Mutating a minibinder against a Pelagibacterium Nif11 domain-containing protein

A phenylalanine stands out in this site on the Nif11 domain-containing protein from Pelagibacterium. Its ring lies among leucines, isoleucines and alanines on a mostly helical surface, with polar side chains and a loop nearby.

The target sequence is: MTSGVTSAFLALVSQDRALTLRFIEATKDKHSDEAINAIARFAREVGFDLSFEDIRSIADAPHLHR

The starting design, a 91-residue minibinder, is: NKKKKKKKRIKIKKRIIAAKILIKYINHNLKSLSSKKAKMLKKELEALELKVEEVAAEEEGEAEEEEEILEEIFKKAVSIYIKLNKILASQ

Modelled complex:
Amino acid sequence: MTSGVTSAFLALVSQDRALTLRFIEATKDKHSDEAINAIARFAREVGFDLSFEDIRSIADAPHLHR
Amino acid sequence: NKKKKKKKRIKIKKRIIAAKILIKYINHNLKSLSSKKAKMLKKELEALELKVEEVAAEEEGEAEEEEEILEEIFKKAVSIYIKLNKILASQ
């Protein structure tokens, strides 16, 4: 799985207060797989074609210790 | 020189604000949870909050280094956010 596209998506959201708030609003109150699907849908709306697995890997990636 | 440096500081401040917004939302939803997994996430979130404050206090830091740190912080915050949503599903 490409972490480069995932990283680019997160970098975009983090650059802008409005995008961060939209991210939260689009994904809040979702649970488990529904939250992952909501994040993927939001990513697609802002131009990033990320899969369910790409989003799930954010939570499970061992590289987060950096 | 001064104009370019000021633009980089504005970008850093925007990223700090974005990180704080997400962290604050996660913290708000974690406050009422007492499970073992929730306590772990609270500790991870506290570490992120401290790191954000460290970057926010750094007026002379290298913008490139600060951007990398803030990108990592935001990625970790999203990781915690996804884990939070799993916990809420099991409550």

Every structure and binding effect described here is inferred by computation, and none has been observed in an experiment.

The binder meets the target with its first and third helices. From helix 1, binder residues R15, I17, A18, I21, L22 and Y25 lie along the target between S14 and K28. From helix 3, binder F74 rests against target V13, S14 and T20, binder V78 and Y81 both touch the phenylalanine, target F23, and binder N85 reaches the loop at target S32. Each step mutates the working design, meaning the best one so far, and is judged against it.

The first step combines V to Y at position 78 with K to N at position 86, both in helix 3, and gives a far poorer predicted binder. Binder V78 had nestled against target L10, F23 and I58, while binder K86 only grazed target S32. The model cannot place the variant reliably, so there are no new contacts to read. A tyrosine may be too bulky for the valine's hydrophobic seat, though the paired mutations cannot be judged separately.

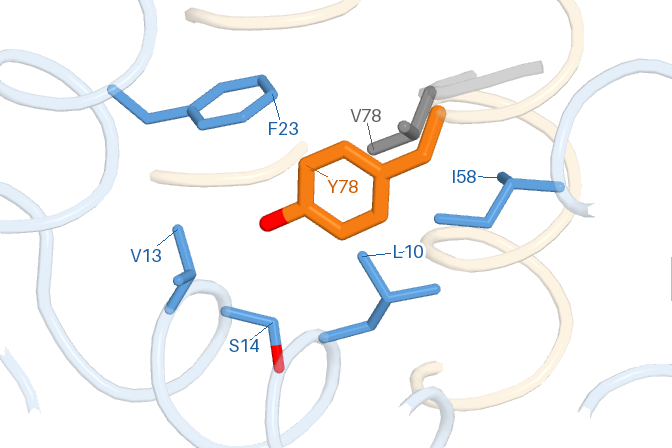
V to Y at binder position 78, with the old side chain in gray, the new one in orange, and target L10, V13, S14, F23 and I58 in blue. Throughout, dashed lines are the polar contacts of just the one model drawn; the text follows the consensus of the predictions, so the two can differ.

Next come K to L at position 83 and N to D at position 85, which leave the design about as likely to bind, by the model. The leucine leans on target A59, which the lysine had hardly reached. The aspartate keeps target A35 and adds H31, but the backbone hydrogen bond between position 85 and target S32 disappears. Binder E44 and K76 also pick up target H63. Gains and losses may cancel, and neither mutation is kept.

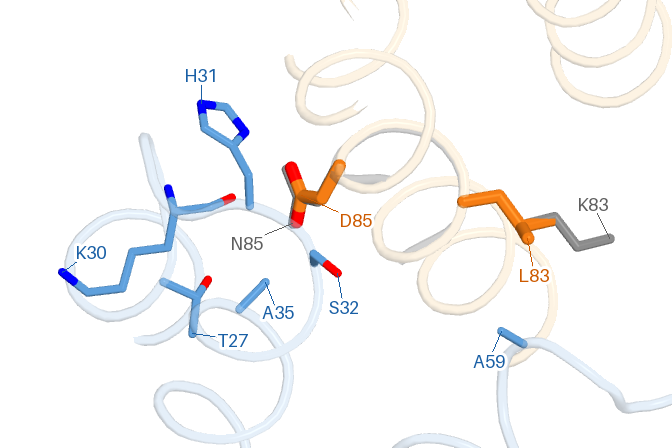
K to L at position 83 and N to D at position 85, near target H31, S32, A35 and A59.

With L to A at position 22, in helix 1, the design is far less likely to bind, by the model. The leucine had rested against target I24, and the alanine variant has no dependable predicted arrangement. A methyl group probably cannot span the gap to that isoleucine, and it may also give the binder's own helices less support.

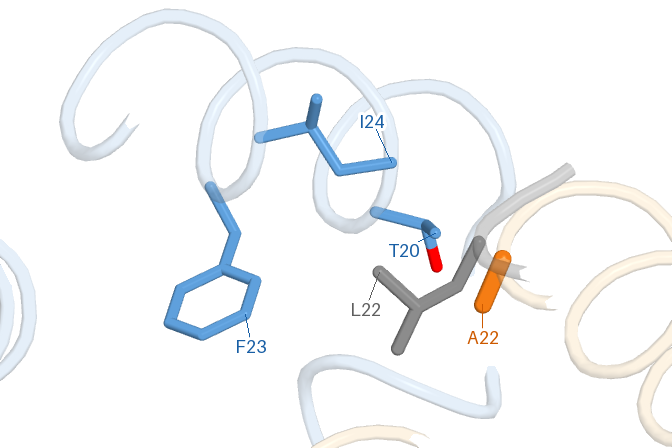
L to A at position 22, with target T20, F23 and I24.

Changing F to L at position 74 produces a much poorer predicted binder. The helix 3 phenylalanine had covered target V13, S14 and T20, and without it the model settles on no convincing complex. Leucine is still hydrophobic, so the inference is that this patch needs the breadth or flat shape of the ring.

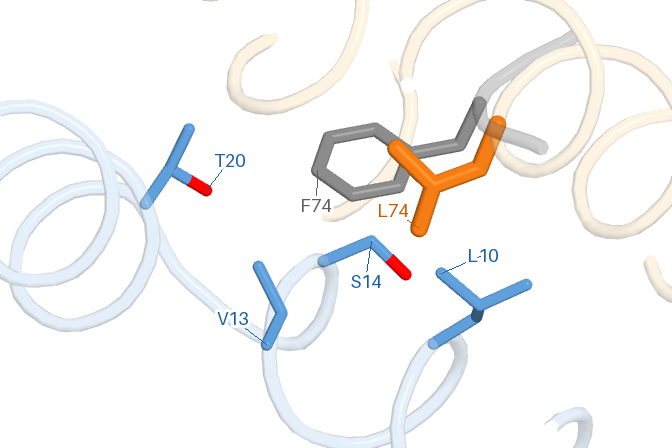
F to L at position 74, facing target L10, V13, S14 and T20.

Farther along helix 3, Y to H at position 81 makes binding less likely, by the model. Histidine preserves the tyrosine's packing against target F23 and its hydrogen bond to target T27, but loses the bond to the backbone of target K28. Binder Y25 also lets go of that lysine, while binder A18 gains target T20. The shorter ring seems to do only part of the job, lacking the reach of the tyrosine hydroxyl.

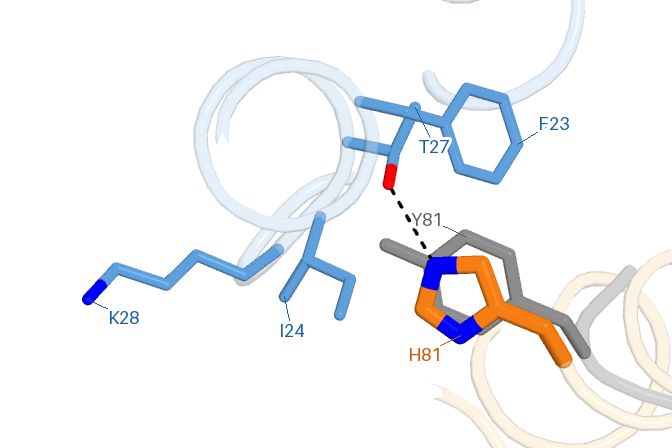
Y to H at position 81, beside target F23, I24, T27 and K28.

The following step, F to E at position 74, yields a far poorer predicted binder. No trustworthy placement emerges to replace the ring's contacts with target V13, S14 and T20. Glutamate removes the aromatic surface and would put a charge where shedding water is costly. Since leucine also fares badly here, losing the ring may be explanation enough.

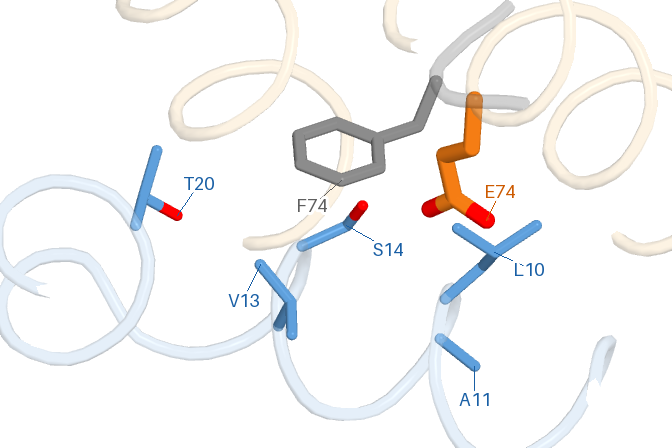
F to E at position 74, with target L10, A11, V13, S14 and T20.

After E to Q at position 72, the design is neither a better nor a poorer predicted binder. This helix 3 glutamate only brushed target L64, and the glutamine holds no lasting contact with the target. The charge appears to matter little at such a peripheral spot. The starting sequence is still the working design.

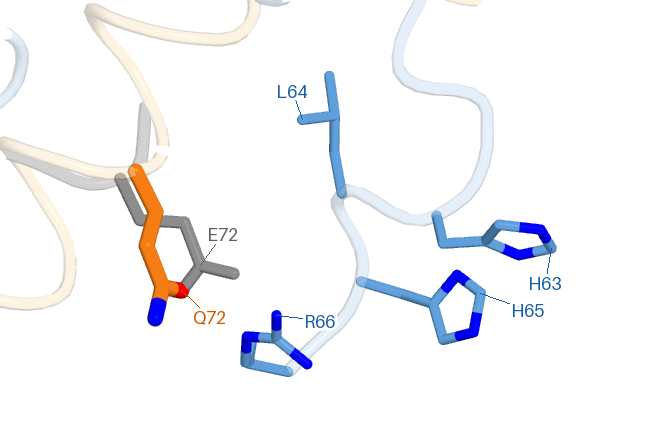
E to Q at position 72, near target H63, L64, H65 and R66.

In helix 1, A to N at position 18 gives a better predicted binder. The alanine touched only target S14. The asparagine keeps that contact, hydrogen bonds to the backbone of the same serine, and lies against target R17 and T20. A short amide is well suited to an exposed backbone group, and this apparently outweighs what is lost: the hydrogen bond from binder R15 to target S14, and the packing of binder I21 on target L21 and binder Y25 on target K28. The mutation joins the working design.

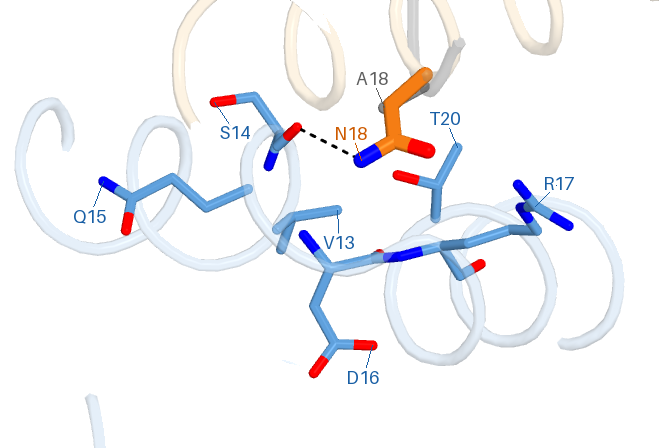
A to N at position 18, among target S14, Q15, D16, R17 and T20.

Pairing K to F at position 75 with V to W at position 78 leaves the design much less likely to bind, by the model. Binder K75 had lain against target L10, and binder V78 against target L10, F23 and I58, but the variant cannot be positioned with any certainty. As with the earlier tyrosine, crowding at position 78 is a reasonable suspicion, although neither large ring is tested alone. Both mutations are dropped.

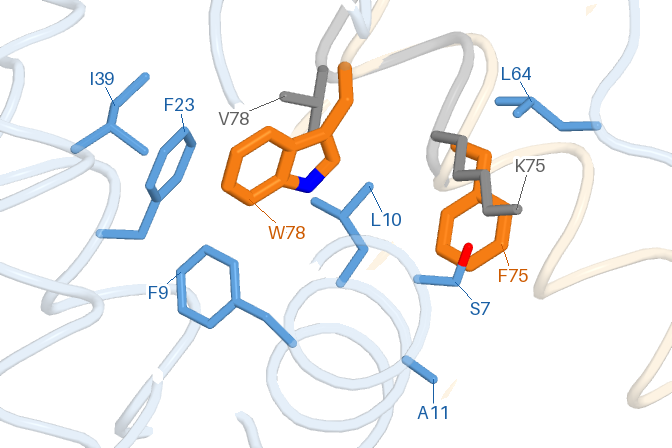
K to F at position 75 and V to W at position 78, with target residues including L10, A11, F23 and I39.

The next pair is E to D at position 62 and E to K at position 71, and the result is more likely to bind, by the model. Position 62 sits in a binder loop and has no persistent target contact in either form. In helix 3, the new lysine settles against target A11, which the glutamate had only skimmed. Binder R15 meanwhile gains hydrogen bonds to target S14, Q15 and the backbone of A11. Firmer contact along this target helix plausibly explains the gain, but neither mutation can claim it alone. Both are carried forward.

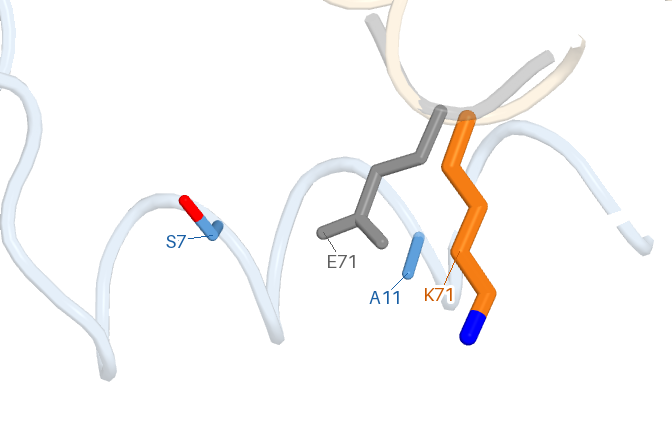
E to K at position 71, beside target S7 and A11.

Near the end of helix 3, L to N at position 88 makes no real difference to how likely the design is to bind, by the model. The leucine had touched target H31, whereas the asparagine keeps no regular contact, and binder K86 now comes near the similarly charged target R56. Both changes look mildly unfavorable, so this edge seems tolerant. The leucine stays.

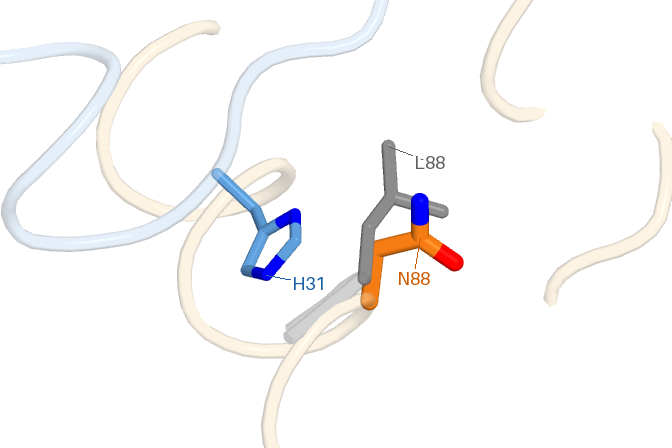
L to N at position 88, next to target H31.

Mutating N to Q at position 18 makes for a far poorer predicted binder. The glutamine still touches target S14, R17 and T20 and spreads onto Q15 and D16, but the hydrogen bond to the target S14 backbone is gone. Binder R15 also loses its bond to target Q15, although binder Y25 and Y81 regain contact with target K28. The extra methylene probably carries the amide past its partner, a reminder that touching more residues need not mean fitting better.

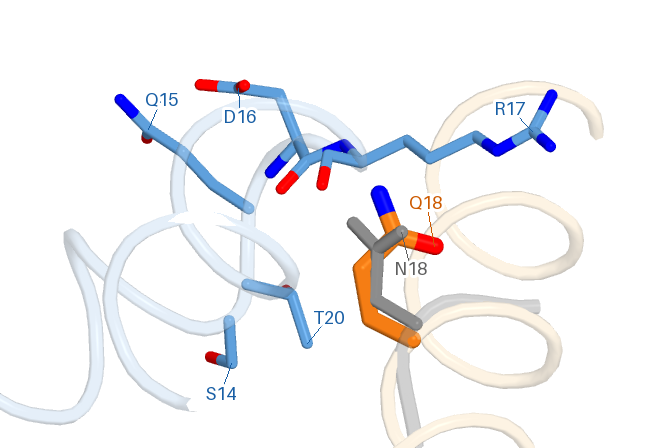
N to Q at position 18, with target S14, Q15, D16, R17 and T20.

With N to R at position 18, binding becomes far less likely, by the model. In place of the asparagine's fit against target S14, R17 and T20, there is no reliable complex to inspect. Arginine is long and would bring positive charge near target R17. Given that neutral glutamine also does badly, excess length is the simpler inference, and the working design keeps its asparagine.

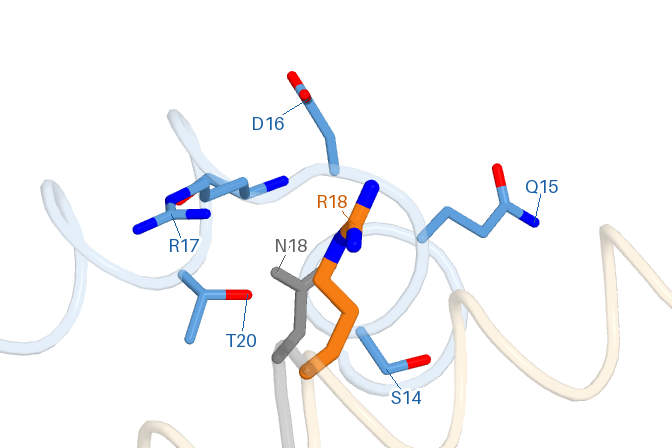
N to R at position 18, facing target S14, Q15, D16, R17 and T20.

One turn along helix 1, I to T at position 21 gives a roughly equivalent predicted binder. The isoleucine had pressed against target R17 and T20, while the smaller, more polar threonine makes only glancing contact with target L21 and I24. That packing appears dispensable, perhaps because binder N18 covers the same target residues. The mutation is not adopted.

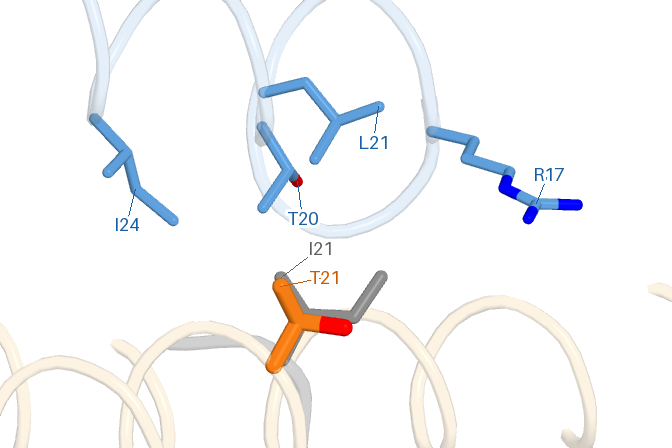
I to T at position 21, near target R17, T20, L21 and I24.

Back in helix 3, I to E at position 82 leaves a much poorer predicted binder. The isoleucine had sat among target I39, I58 and A59, and the model finds no credible placement for the variant. These nonpolar side chains offer a carboxylate neither hydrogen bonds nor an opposite charge, so the cost of burying it is the likely cause.

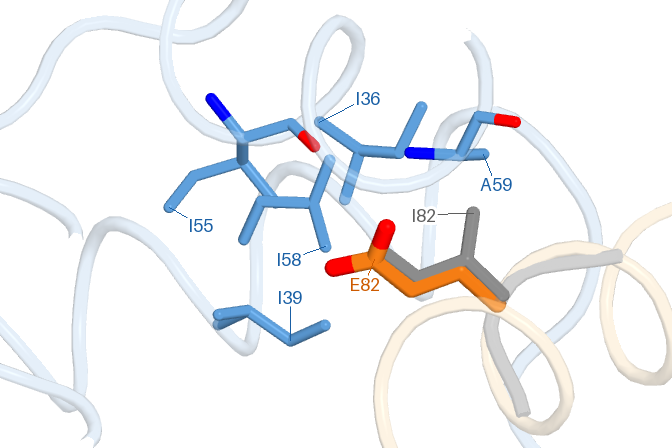
I to E at position 82, with the variant laid onto the earlier design's pose beside target I36, I39, I55, I58 and A59.

Changing N to T at position 85 makes the design far more likely to bind, by the model. Threonine retains the packing on target A35 and the backbone-to-backbone hydrogen bond with target S32. It adds a further bond to that serine's backbone and contact with target H31, and binder I82 now reaches target I36. With a hydroxyl and a methyl close to the main chain, threonine seems able to bond and pack against the loop at once, whereas the earlier aspartate variant gave up the bond to target S32. The working design takes this mutation.

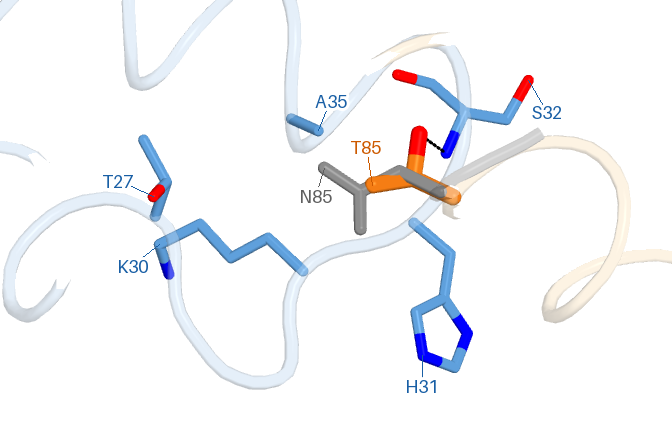
N to T at position 85, with target T27, K30, H31, S32 and A35.

For K to Y at position 75, the modelled likelihood of binding is essentially unchanged. The lysine by now touches target T2 and L10, and the tyrosine keeps both while adding target I58. The contacts do not explain why that addition brings no benefit. Tolerance of a ring here does hint that tryptophan at position 78 was the trouble in the earlier pair. The lysine is retained.

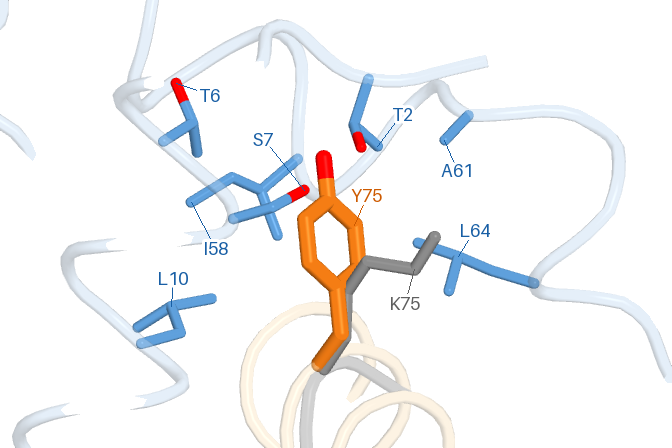
K to Y at position 75, with target residues including T2, L10 and I58.

Exchanging I to L at position 82 gives a predicted binder on a par with the working design. Leucine holds on to target I39, I58 and A59 but misses I36, and binder K83 slips off target A59. Set beside the glutamate result, this suggests that the pocket cares more about hydrophobic character than exact branching. The isoleucine remains.

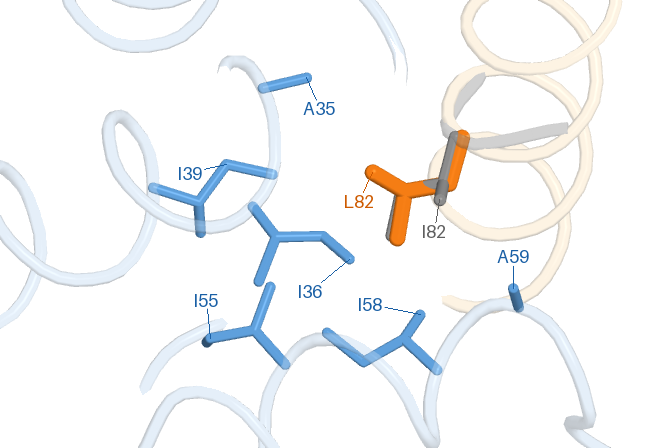
I to L at position 82, among target A35, I36, I39, I55, I58 and A59.

The best design overall carries A to N at position 18, E to D at position 62, E to K at position 71 and N to T at position 85. It is a far better predicted binder than the starting design, and its interface is modelled with confidence.

Its sequence is: NKKKKKKKRIKIKKRIINAKILIKYINHNLKSLSSKKAKMLKKELEALELKVEEVAAEEEGDAEEEEEILKEIFKKAVSIYIKLTKILASQ

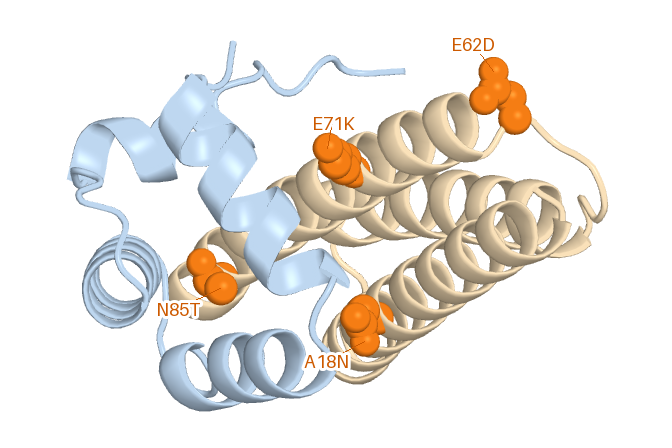
The whole final complex, with the target in pale blue, the binder in pale orange, and the side chains that differ from the start as orange spheres.

For this target, the predictions favor a closely fitted hydrophobic center. On the binder, that means phenylalanine at position 74 over target V13, S14 and T20, leucine at position 22 against target I24, and isoleucine or leucine at position 82 by target I39, I58 and A59. Target F23 is best met by a tyrosine at binder position 81, which also bonds to target T27, and probably by a compact residue such as valine at position 78.

On either side of that center, the predictions favor short polar side chains that reach the target's backbone: asparagine at binder position 18 for target S14, and threonine at position 85 for target S32. Binder K71 and D62 are favored as a pair, with binder R15 bonding along the neighboring target helix. Binder positions 21, 72, 75 and 88 tolerate the single mutations tried. The changes to avoid, by the model, are longer side chains at position 18, trimming position 22 to alanine, removing the ring at 74, shortening it at 81, placing a negative charge at 82 and, most likely, forcing a bulky aromatic into 78.